User: The target is small ribosomal subunit protein bS20 from Synechococcus sp.

Target sequence: MANNKSSKKRVEIGERNRLQNKAYKSALRTLMKRCFTACSAYIEAPGDEAKTTLTTSLNAAFSKIDKAVKRGVMHRNAGAHQKSRLSIAVKRAIEPSVS

Starting nanobody, numbered sequentially: QVQLQESGGGSVQPGGSLTLSCAASGYTGGVLYTGWFRQAPGKENEGVAAIYIKSGRLTYADSVKGRFTISRDNAKDTVYLRMNSLKPEDTAIYYCASLRFDVRREIYYDYWGQGTQVTVSS

Predicted starting complex, target first:
């Protein structure tokens, strides 16, 4: 006779994981958008405050990516790709275009 | 796709003036700046002047401050470089360039014109 209690527990765990993963991906998307916004703002008007906002938003996005990979929400290769996208954007924003 | 077309290049004597134009077409929002770069024979490409679209900030290379003025005509999507008190050292190919951020793809795109020659000689 199948264990109905064990099967019900697996269904409940699966639904909780799906909801947690959805929330985590939405939060990461928000942090990544914040970081790209900070990059464009720094390009438009460089300064110490804009650099702090950029650095803070980058660190927050990196931390969220690391946690997503650790929790299995995101494959490590996808995490590395997203970090690379952010790093390239930050490097472009900080390097001078015209003195 | 953004397309940039320079015009207004030519030959002038030292002390003369030229105005370069950069007309943008094919477009879209997200432009952060439009500017001018130049490459003289035997030298690396250098930034000359830029206008940042949202902030209105203007930047100039030290070598051209006080002599060159960048401005923008929002109605025509055109950026101008007015070059006064031209020197032989200003001889170069001048390129218009623009930086755009694509919000949807989250990617920065660089666009370049084909270049226009400025020659300053007696």

Reply: All structures and binding effects here are a model's predictions, presumably reasonable guesses, and none is measured.

User: Does the A50M variant bind more or less avidly than the starting design?

Reply: About equally avidly, by prediction. In CDR2, alanine and methionine both rest against target V98, so the longer side chain seems to add little.

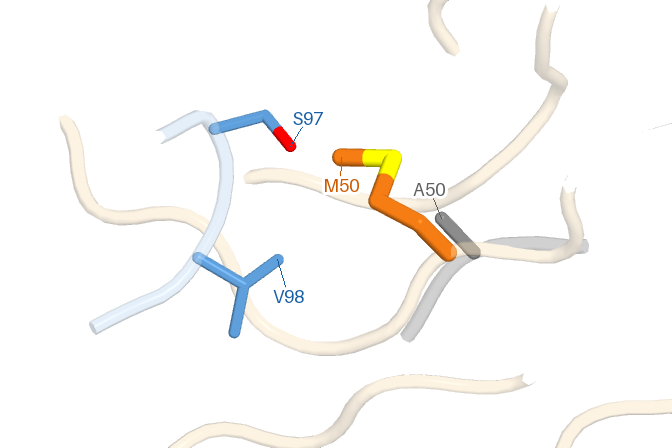
A50M near target S97 and V98, with the old side chain gray, the new one orange and the target blue. Throughout, dashed lines are the polar contacts of just the one model drawn; the text goes by what most predictions agree on, which may be fewer bonds.

User: What is the net effect of R57H?

Reply: A large predicted loss. The CDR2 arginine hydrogen-bonds to the backbone of target I43 and E44 and lies against P46. With histidine, no reliable pose emerges, perhaps because it is too short to reach that backbone.

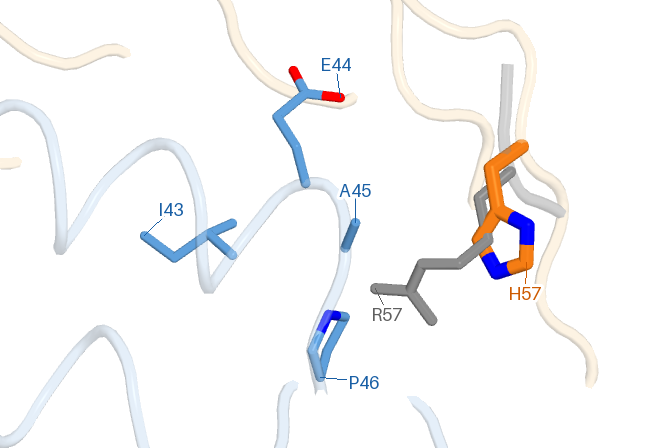
R57H laid onto the earlier design's pose, beside target I43, E44, A45 and P46.

User: Characterise the outcome of V31A.

Reply: Improved predicted binding, making this the parent, the design that later steps build on. Either CDR1 residue only grazes target E44, so the benefit looks indirect. Binder Y33 gains a hydrogen bond to target R92, while binder Y108 gains one to the target's F36 backbone and meets C39.

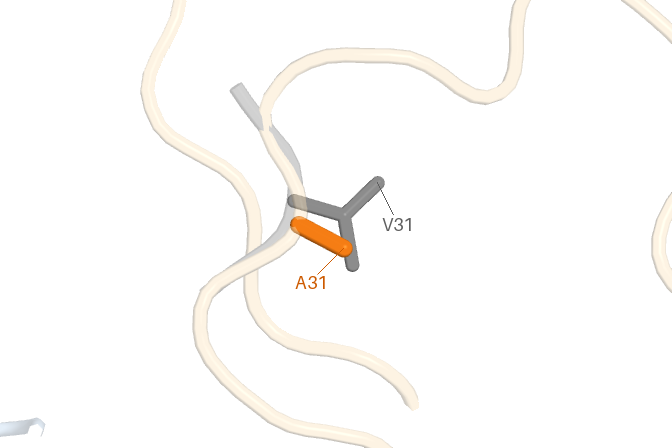
V31A, with no target residue close enough to draw.

User: Does I53L disrupt association?

Reply: No, predicted association is essentially unaffected. Both isomers only brush target E44 from CDR2, and the parent keeps isoleucine.

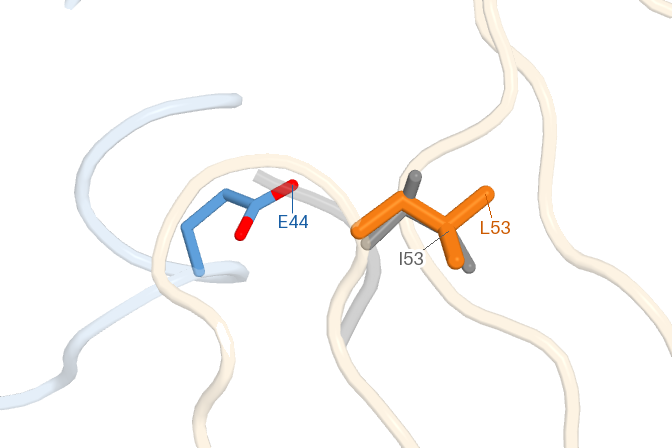
I53L beside target E44.

User: Does F101Q bind more or less avidly than the parent?

Reply: Far less avidly, the model predicts. The CDR3 phenylalanine sits against target F36, and glutamine yields no dependable pose. A polar amide is probably a poor replacement for a ring on this hydrophobic surface.

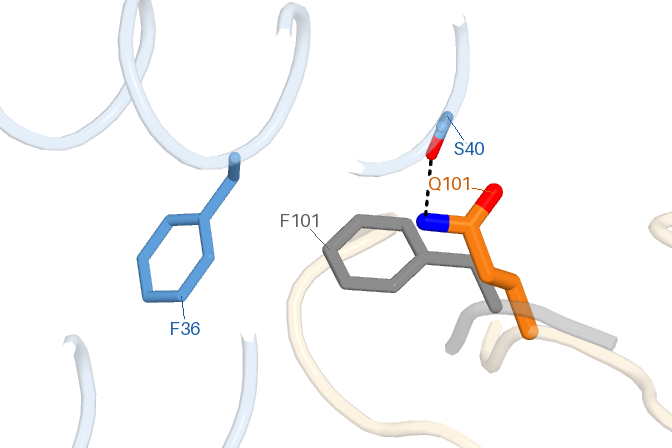
F101Q near target F36 and S40.

User: What is the net effect of T59M?

Reply: A predicted loss. The CDR2 threonine touches target V98, whereas methionine finds no lasting partner. Hydrogen bonds from binder Y33, R57 and Y108 to target R92, I43 and F36, respectively, also disappear, suggesting a wider shift in fit.

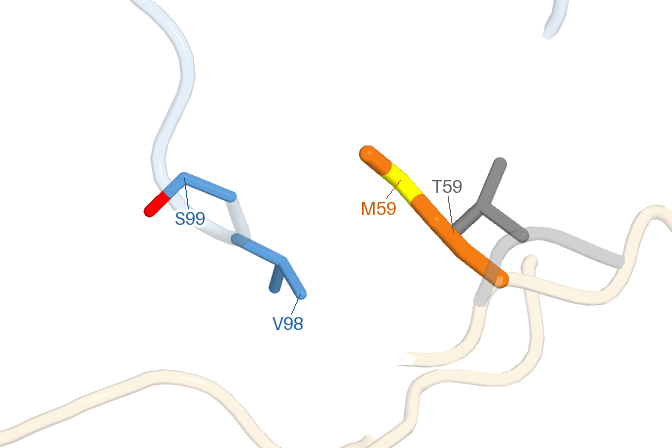
T59M near target V98 and S99.

User: Characterise the outcome of L32N, Y52M and I53S together.

Reply: Greatly impaired predicted binding, with no trustworthy pose. In the parent, binder L32 covers target S40 and I43, binder Y52 meets target I43 and E44 and hydrogen-bonds to S97, and binder I53 is peripheral. Losing hydrophobic cover around target I43 may matter, but no single substitution can be blamed.

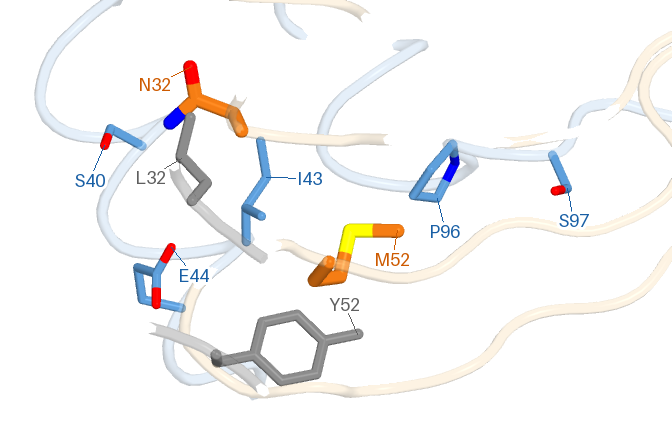
L32N and Y52M near target S40, I43, E44, P96 and S97.

User: Does E106I disrupt association?

Reply: No, association is predicted to improve, and this becomes the parent. The CDR3 glutamate touches target F36 and forms a salt bridge with R85. Isoleucine gives up that bridge, but nestles among target R29, M32, K33 and F36, with a backbone hydrogen bond to R85.

Binder F101 also gains target C39 and I43, and binder V103 gains K33, though CDR2 loses some contacts with target E44. Hydrophobic packing apparently outweighs the charge pair.

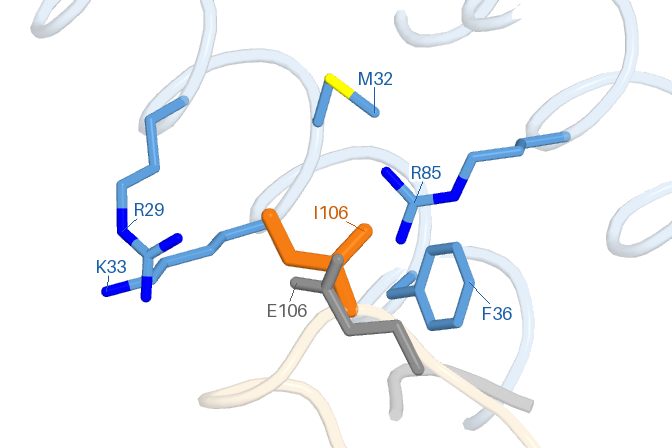
E106I among target R29, M32, K33, F36 and R85.

User: Does R104E bind more or less avidly than the parent?

Reply: About equally, by prediction, so the parent stands. This CDR3 position keeps its backbone hydrogen bond to target R29 and adds a salt bridge with K33. Such bridges can be worth little when water competes for the charges.

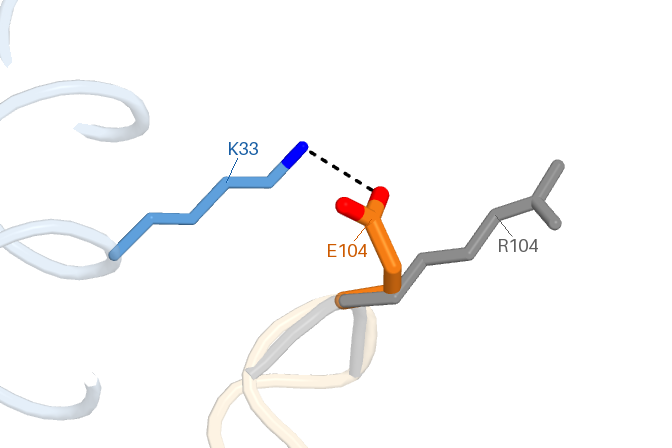
R104E beside target K33.

User: What is the net effect of G29P?

Reply: A net loss in predicted binding. Neither residue at this CDR1 position holds a contact with the target, so the contacts leave the result unexplained.

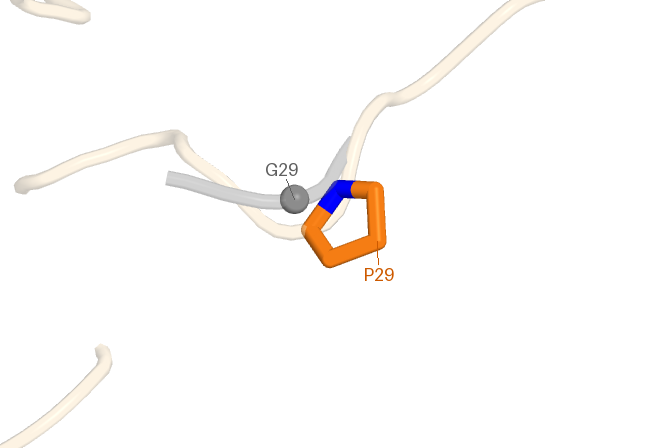
G29P, with no target residue near enough to show.

User: Characterise the outcome of L32F, K54R and R104S together.

Reply: Severely impaired predicted binding. Binder L32 fits against target S40 and I43, while phenylalanine only skims I43. Binder position 54 still meets target E44, position 104 keeps its backbone bond to target R29, and binder F101 gains target A93. Poorer packing at position 32 is a plausible cause, but is not isolated.

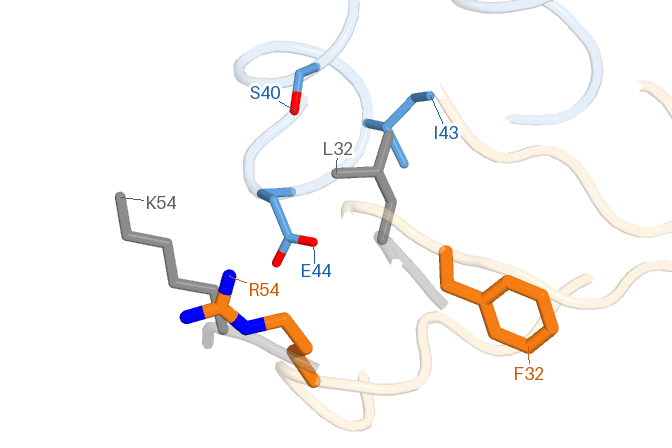
L32F and K54R near target S40, I43 and E44.

User: Does I107D disrupt association?

Reply: Yes, predicted association weakens. The CDR3 isoleucine hardly reaches target F36. Aspartate makes a salt bridge with target R85, and binder K54 and S55 gain hydrogen bonds to target E44. However, binder Y33 loses target R92 and S97, and binder F101 loses target C39, which may cost more than the new bonds provide.

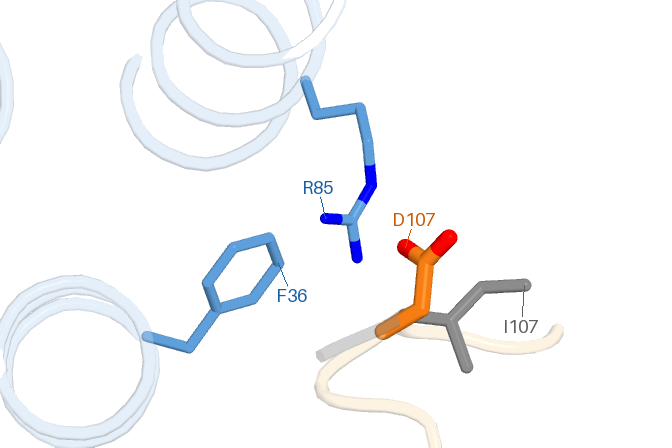
I107D near target F36 and R85.

User: With G29P, A31V and R104E together, is binding more or less avid?

Reply: More avid in the prediction, and all three enter the parent. Binder positions 29 and 31 have no stable target contact before or after. Binder E104 keeps the backbone bond to target R29 and adds the bridge to K33, while binder Y52, K54 and S55 regain contacts with target E44.

Earlier, G29P alone was unfavourable, R104E was neutral, and alanine beat valine at 31. The gain therefore seems to depend on the combination.

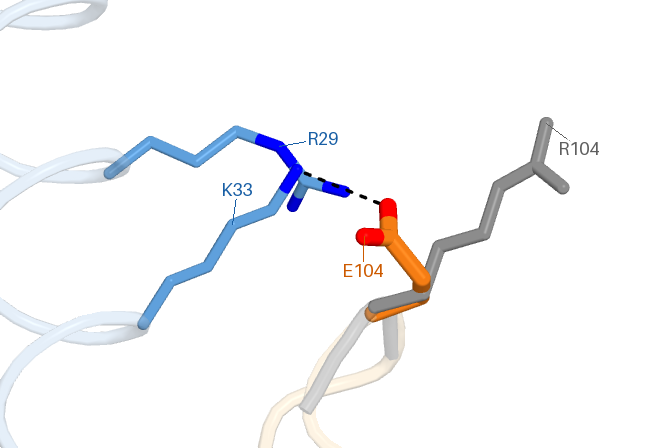
R104E beside target R29 and K33.

User: What is the net effect of I106S?

Reply: A large computed loss, with no credible pose. The isoleucine lies against target M32, K33, F36 and R85. Serine is probably too small and polar to cover that patch.

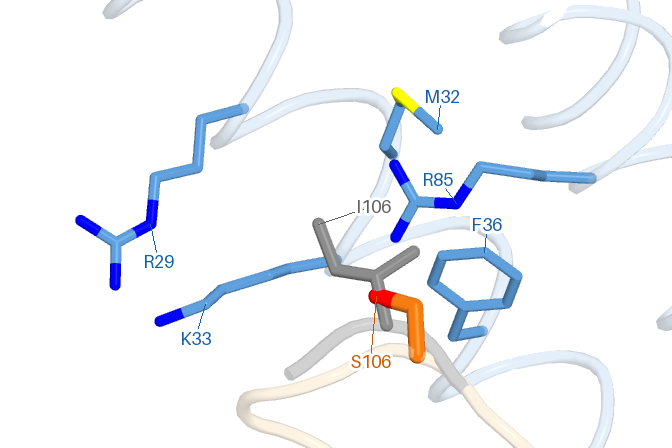
I106S near target R29, M32, K33, F36 and R85.

User: Characterise the outcome of Y52N.

Reply: Sharply impaired predicted binding. The tyrosine spans target I43, E44 and S97, whereas asparagine reaches only E44, despite hydrogen-bonding to it. Binder Y33 gains target I43 but loses R92 and S97, and framework F37 also loses target S97. The long aromatic side chain seems to tie the helix end to the target's tail.

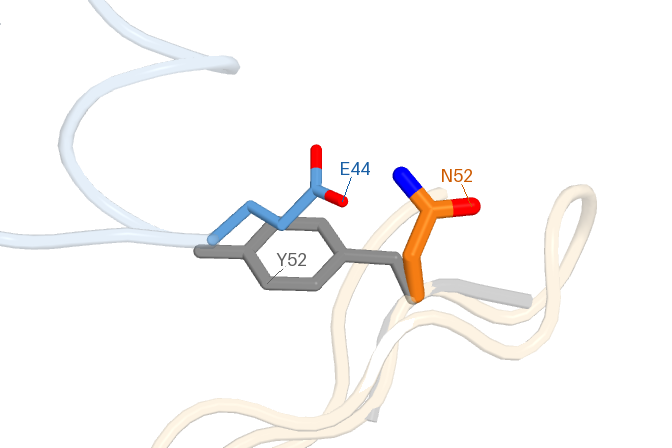
Y52N beside target E44, with the old binder laid onto the new pose.

User: Do V103S, I106Y and I107V together disrupt association?

Reply: Yes, the predicted disruption is large. Binder position 103 loses target K33 and F36, position 106 retains only target F36, and position 107 loses its faint contacts. Binder R105 also loses its backbone bond to target R85. The hydrophobic cluster appears to unravel, though the substitutions' shares cannot be separated.

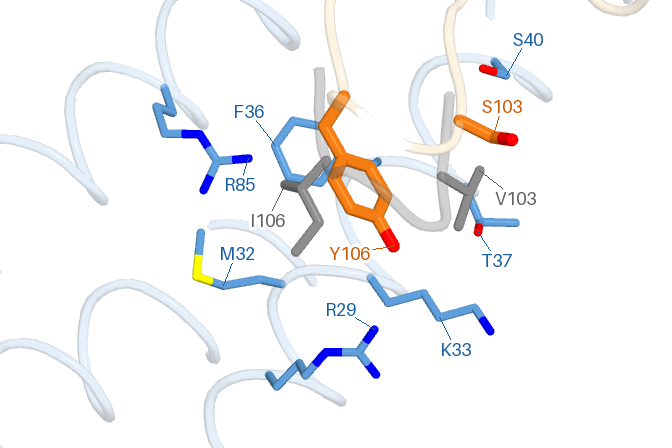
I106Y and V103S near target R29, M32, K33, F36, T37, S40 and R85.

User: Does A50M on the current parent bind more or less avidly?

Reply: About equally avidly, by prediction, so alanine stays. It scarcely meets target V98, while methionine rests on both S97 and V98. Binder F37 loses target S97, so contacts seem merely to be traded.

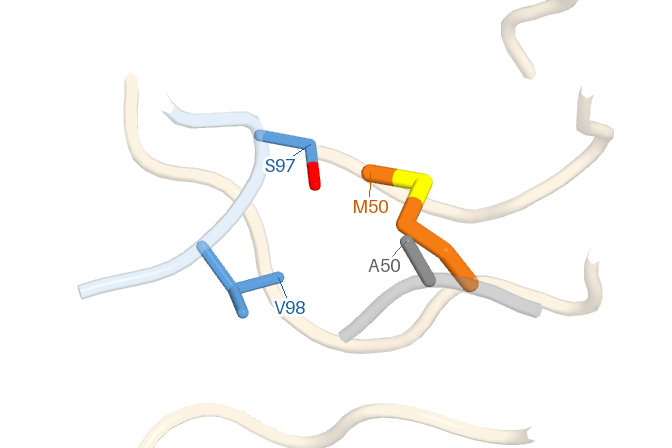
A50M beside target S97 and V98.

User: Which design is best overall?

Reply: The current parent, which is predicted to bind far better than the start, with a confidently modelled interface. It carries G29P, R104E and E106I, with position 31 back at valine.

Final sequence: QVQLQESGGGSVQPGGSLTLSCAASGYTPGVLYTGWFRQAPGKENEGVAAIYIKSGRLTYADSVKGRFTISRDNAKDTVYLRMNSLKPEDTAIYYCASLRFDVERIIYYDYWGQGTQVTVSS

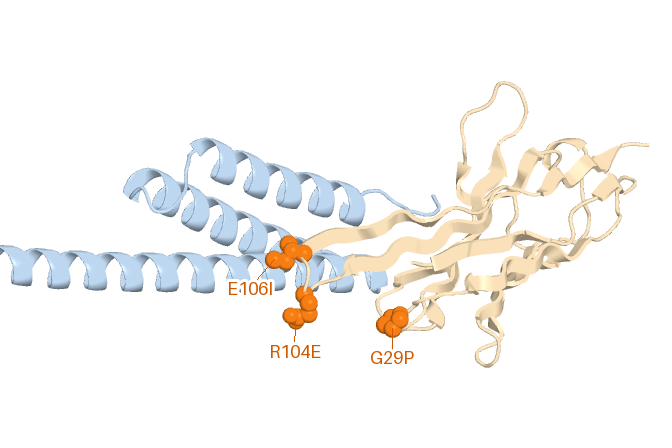
The whole final complex, target pale blue and binder pale orange, with side chains that differ from the start as orange spheres.

User: What does this target want from a binder?

Reply: The predictions favor hydrophobic cover for the helical face around target M32, K33, F36 and I43. CDR3 supplies it through an aromatic F101 and branched, nonpolar V103 and I106, with L32 contributing from CDR1. Near target I43, E44 and the tail, they favor tyrosine at binder 52, arginine's long reach at 57 and a compact threonine at 59. Binder Y33, L99, Y108 and D110 surround target R92, although their importance is not tested individually.

The models argue against small or polar replacements at binder 52, 101 and 106, and against assuming that an extra salt bridge helps. Binder 50 and 53 tolerate the nonpolar swaps tried, while substitutions at 29 and 31 are best judged in combination.